A tryptophan near the N terminus is the most distinctive residue of this site on a bacterial plasmid stabilization protein. It sits where a loop runs into a short strand, beside a helical surface of mixed nonpolar and charged residues.

Target sequence: MNYAARWQLVVDRDVHKTLQRFPKKDADRILSAIAEMATNPYSGDVSKMRGEREVWRRRVGPYRIFYEVLLPQRTVHIFRLVRRTSTTY

The starting design was a helical minibinder of 78 residues: HLTLKEKIKKAKEAAARVGQKTKEHLEKNGGGITGEEIASFNKEFQKELLKLGLSVDLFSKFINYMNNIFYALIKAAN

Folding the sequences together gives this model.
Amino acid sequence: MNYAARWQLVVDRDVHKTLQRFPKKDADRILSAIAEMATNPYSGDVSKMRGEREVWRRRVGPYRIFYEVLLPQRTVHIFRLVRRTSTTY
Amino acid sequence: HLTLKEKIKKAKEAAARVGQKTKEHLEKNGGGITGEEIASFNKEFQKELLKLGLSVDLFSKFINYMNNIFYALIKAAN
């Protein structure tokens, strides 16, 4: 498939702050996933969240990246980044 | 340690190198390029970018910059 669509990344301030606290190796993995969203926001290990907005979640190891796909602006707004807390040992 | 100005220069140089490879690919394939091939060129660029230790803000802006180059190259080849 010839992928010509252009997606703009907008990364929320809170994501900037959270990412600074993670080990560099993990931060680089997260940055790589974010870069892939600019090519195709629907690829990878992703799930659409319930609700009226186009809100999605991408899994990267123990991390979850939350983003909104904004049409017609062709923008991916990354607005939350969390490390998953396991409830099981 | 690289200054911010030096990091920006190196990021632009990496974009130019990846852009040239993409242009050559388009020329060889009659203007055709797949999503997987774009992703591969993007991955090459992001590997260069990660070496520079940019903030996530600048990293994201250079990813946007590279995608604008891909779009322009594809449009020009078609």

All structures and outcomes here came from computational prediction and scoring of the interface, and none was confirmed by experiment. Mutations always refer to the binder.

N64I/I74V, both in helix 3, gave a design expected to be a weaker binder than the start. It exchanged a polar amide for a branched hydrocarbon and shortened an isoleucine. Neither this design nor the start could be placed reliably on the target, so contacts could not explain the result.

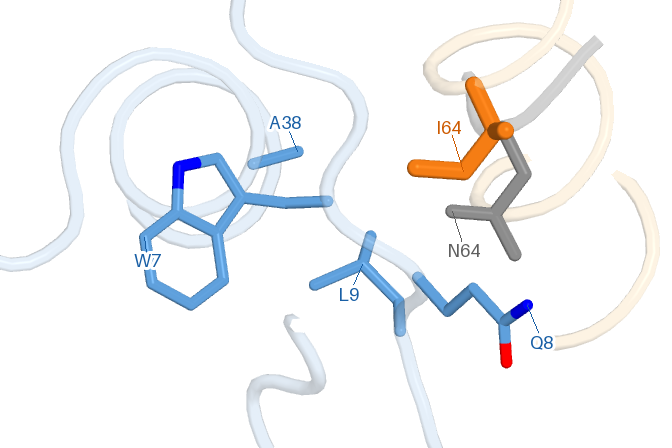
N64I near target W7, Q8, L9 and A38, with the old side chain in gray, the new one in orange and target residues in blue. In every panel, a dashed line is a polar contact in that particular model; the text follows the consensus of the predictions, so the two can differ.

T34V/N64S was inferior to the start by the score. Valine removed a hydroxyl from a binder loop, while serine kept position 64 polar but shortened its reach. The binding mode remained uncertain.

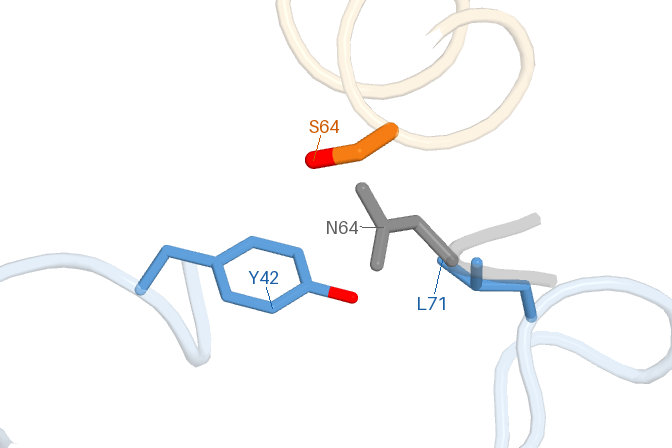
N64S with target Y42 and L71, the old binder overlaid on the new pose.

With I33E/I74L, the prediction was for a weaker binder than the start. A negative charge replaced a nonpolar loop residue, and the branch point of side chain 74 moved outward. No dependable pose showed which change mattered.

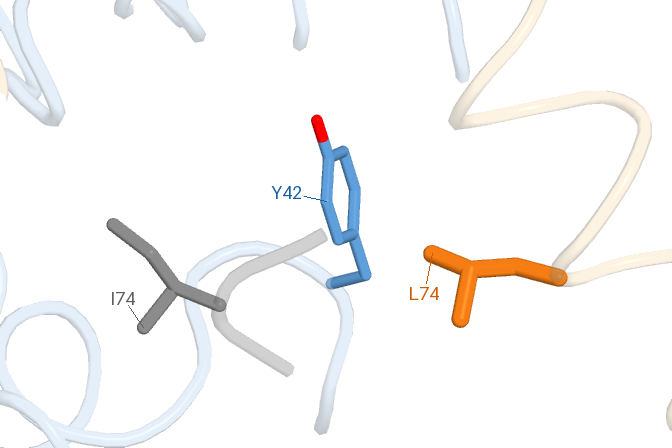
I74L with target Y42, the old binder overlaid on the new pose.

The L50V/N64F design scored as inferior to the start. It put a shorter, beta-branched residue in helix 2 and an aromatic ring in helix 3, again without a settled position on the target.

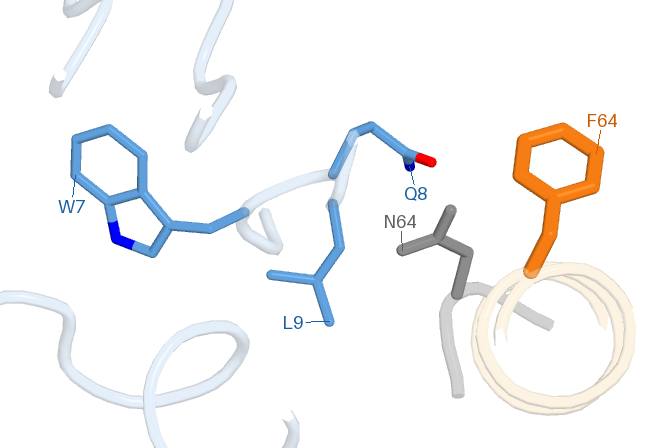
N64F beside target W7, Q8 and L9.

T34L/N64L was expected to bind more weakly than the start. Two polar side chains became leucines, but the added hydrophobic surface produced no well-defined interface.

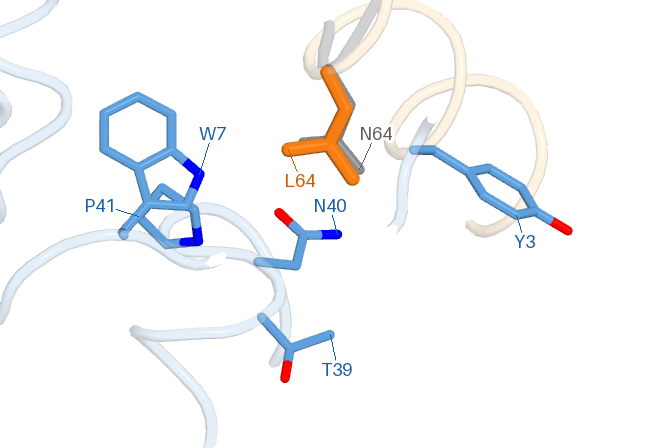
N64L with target Y3, W7, T39, N40 and P41, the old binder overlaid on the new pose.

L50Y/N68Q came out inferior to the start by the score. Both side chains grew, one into a phenol on helix 2 and the other into a longer amide on helix 3. Their contacts were too uncertain to interpret.

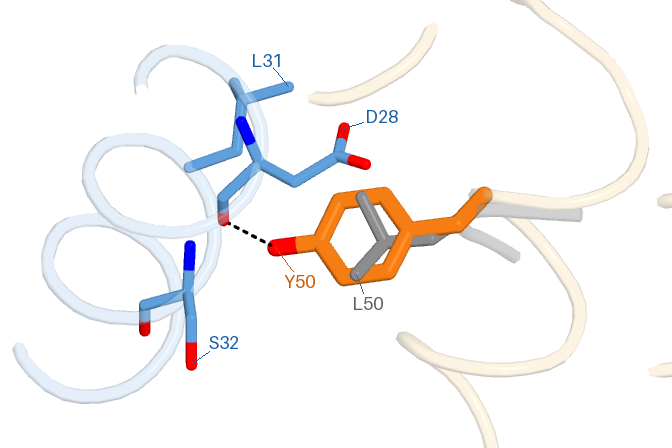
L50Y near target D28, L31 and S32.

F59I, a single mutation in helix 3, was predicted to make a weaker binder, leaving the start as the best design so far. Losing the aromatic ring may have cost packing, although no trustworthy pose supported that inference.

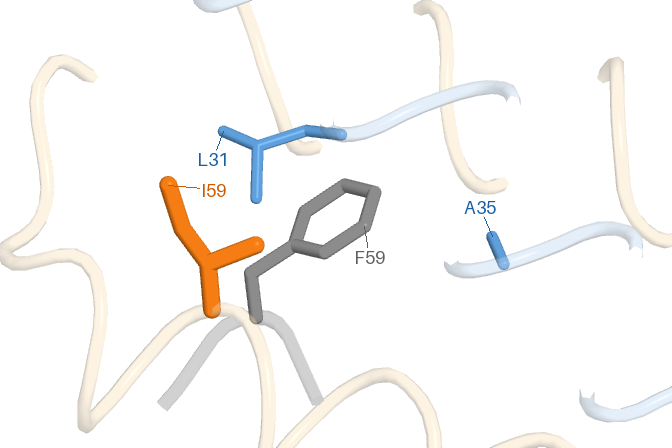
F59I beside target L31 and A35.

S60V, one residue along helix 3, was expected to be a far stronger binder than the start. With serine the complex had been ill defined, whereas valine rested against L9 and V11 of the target strand. A hydroxyl is costly to bury among hydrocarbon side chains, so valine's methyl groups probably suited this patch better. This became the best design so far, and S60V was carried forward.

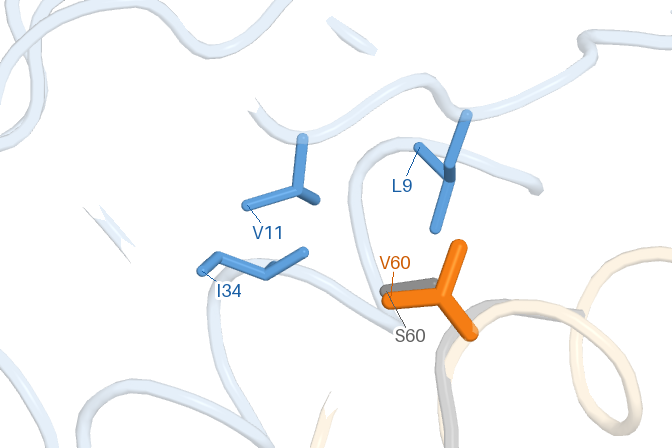
S60V with target L9, V11 and I34.

Adding F59L/Y71W gave a design far inferior by the score to S60V alone. Binder F59 had packed against target L31 and A35, but leucine only grazed L31. At position 71, tryptophan lay against target R6 as tyrosine had. Helix 2 also lost the hydrogen bonds from N42 to the target A35 backbone and from Q46 to target S32, along with the packing of L50 against target D28. The smaller residue at 59 may have unsettled this region, though the two mutations were not separated.

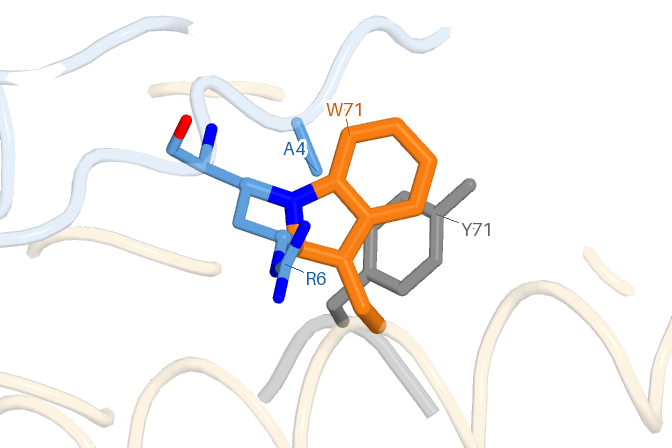
Y71W near target A4 and R6.

N67M, in helix 3, was expected to be a much weaker binder than the best design so far. The asparagine had hydrogen bonded to the backbone of target W7 and A38, bridging two segments distant in sequence. Methionine cannot replace those bonds, and the design no longer had a reliable pose. In this background, the bridge seemed to help hold the binder in place.

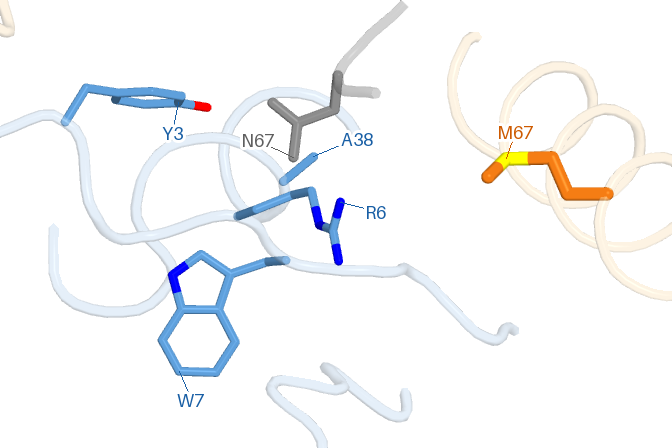
N67M with target Y3, R6, W7 and A38, the variant overlaid on the earlier design's pose.

By the score, V60P was far inferior to the best design so far. Valine's packing against target L9 and V11 gave way to an uncertain binding mode. Proline is also nonpolar, but it lacks the backbone NH needed for helical hydrogen bonding, so it probably distorted helix 3 where it met the strand.

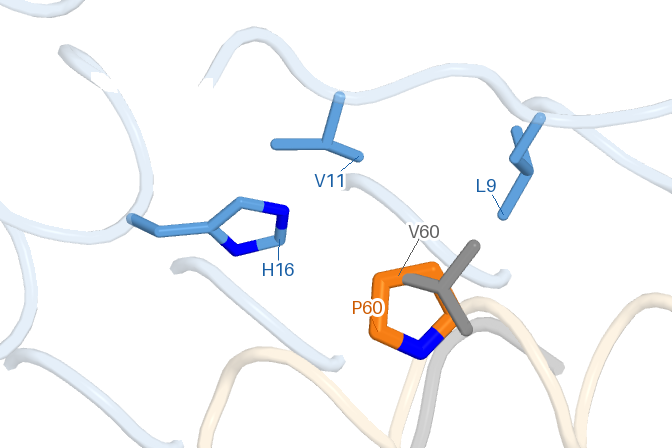
V60P near target L9, V11 and H16.

N64L, made on the S60V design, was predicted to be a far weaker binder. N64 had packed against target Q8 and L9 and hydrogen bonded to the L9 backbone, while leucine only brushed target W7, Q8, L9 and A38. Binder F70 gained contact with target Y3, but the bonds from N42 and Q46 to target A35 and S32 disappeared, as did the packing of binder D57 against target H16. An exposed strand backbone offers polar partners, which likely favored an amide over a hydrocarbon of similar size.

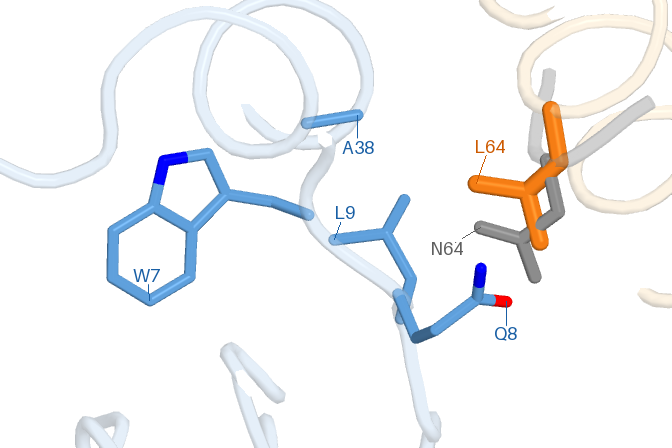
N64L among target W7, Q8, L9 and A38.

Q46P/F59L scored as far inferior to the best design so far. Q46 had hydrogen bonded to target S32 and packed against S32 and A35. Proline kept only a glancing contact with A35, and L59 hardly reached target L31. The salt bridge from binder K43 to target E36 was lost, as were the bonds from binder N42 and N67 to the backbone of target A35 and A38, respectively. A proline within helix 2 and a missing ring in helix 3 could both have contributed.

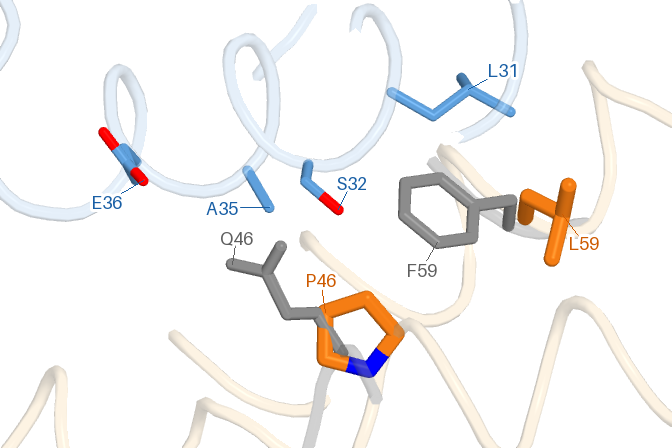
Q46P/F59L with target L31, S32, A35 and E36.

For V56L/N68W, both in helix 3, the expectation was a much weaker binder than the S60V design. V56 had nestled among target H16, L19 and L31. Leucine kept the first two and reached target V11 and V15 but left L31, and binder N42 lost its bond to the target A35 backbone. W68, like the asparagine before it, merely skimmed target R6. Extra bulk at either position may have shifted the fit.

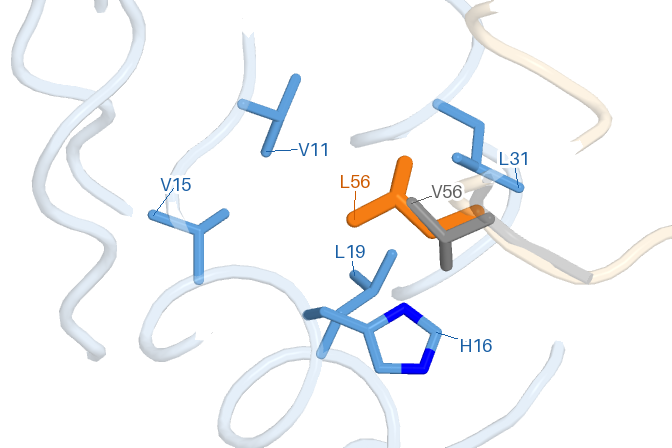
V56L among target V11, V15, H16, L19 and L31.

I33M/N68S was comparable by the score to the best design so far and was not kept. Before and after, loop residue 33 made only faint contact with target N2, as did residue 68 with target R6. Such marginal contacts probably explained the tolerance.

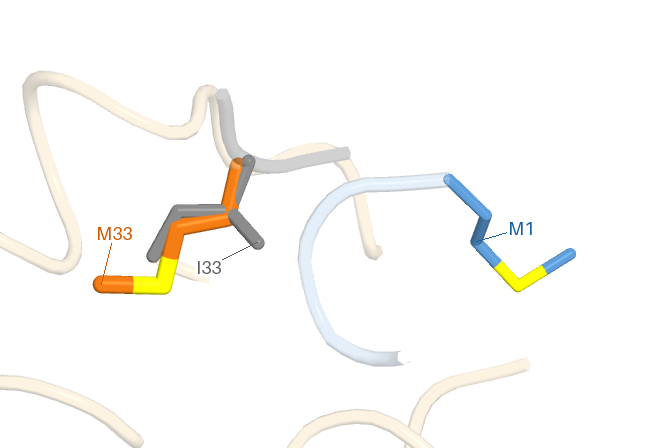
I33M near target M1.

G32K/N67M was expected to be a stronger binder than the S60V design, and both mutations were kept. Loop residue G32 had made no consistent target contact, whereas lysine lay against target M1. M67 traded the backbone hydrogen bonds for packing against target A38 and T39, and binder N42 switched from hydrogen bonding with T39 to packing against it. Since N67M alone had been far inferior, G32K made the difference in that background, perhaps by steadying a pose in which methionine could pack. G32K was never tried alone, so whether methionine itself helped remained unknown.

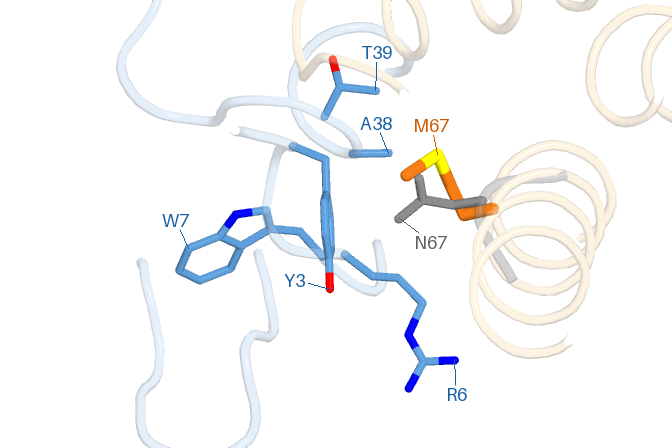
N67M with target Y3, R6, W7, A38 and T39.

The best design overall, far superior to the start by the score, carried G32K/S60V/N67M: HLTLKEKIKKAKEAAARVGQKTKEHLEKNGGKITGEEIASFNKEFQKELLKLGLSVDLFVKFINYMMNIFYALIKAAN

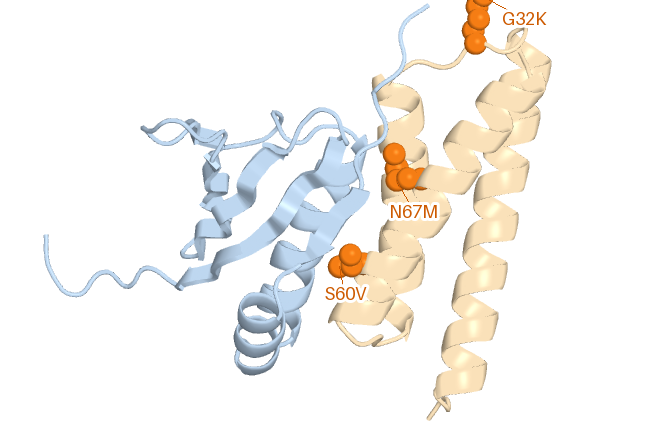
The whole final complex, with the target in pale blue, the binder in pale orange and side chains that differ from the start as orange spheres.

For this target, the predictions favored a nonpolar face on binder helix 3. It comprised a compact valine at 60 against target L9 and V11, another at 56 against H16, L19 and L31, an aromatic ring at 59 over L31 and A35, and isoleucine at 63 between L9 and A35. Farther along, binder Y71 and I74 covered target R6 and Y3.

Around that core, they favored polar side chains with defined partners: amides at binder 64 and 42 for the backbone of target L9 and A35, Q46 for target S32, and the positive charge of K43 for target E36. Binder N68 hydrogen bonded to target R6 in the final complex, though serine had been tolerated there earlier. Position 67 suited either a bridging asparagine or a methionine accompanied by K32.

The predictions disfavored serine or proline at 60, isoleucine at 59, leucine at 64, and methionine at 67 without K32. Leucine at 56 or 59 and proline at 46 also looked best avoided, with less certainty because each was tried only alongside another mutation.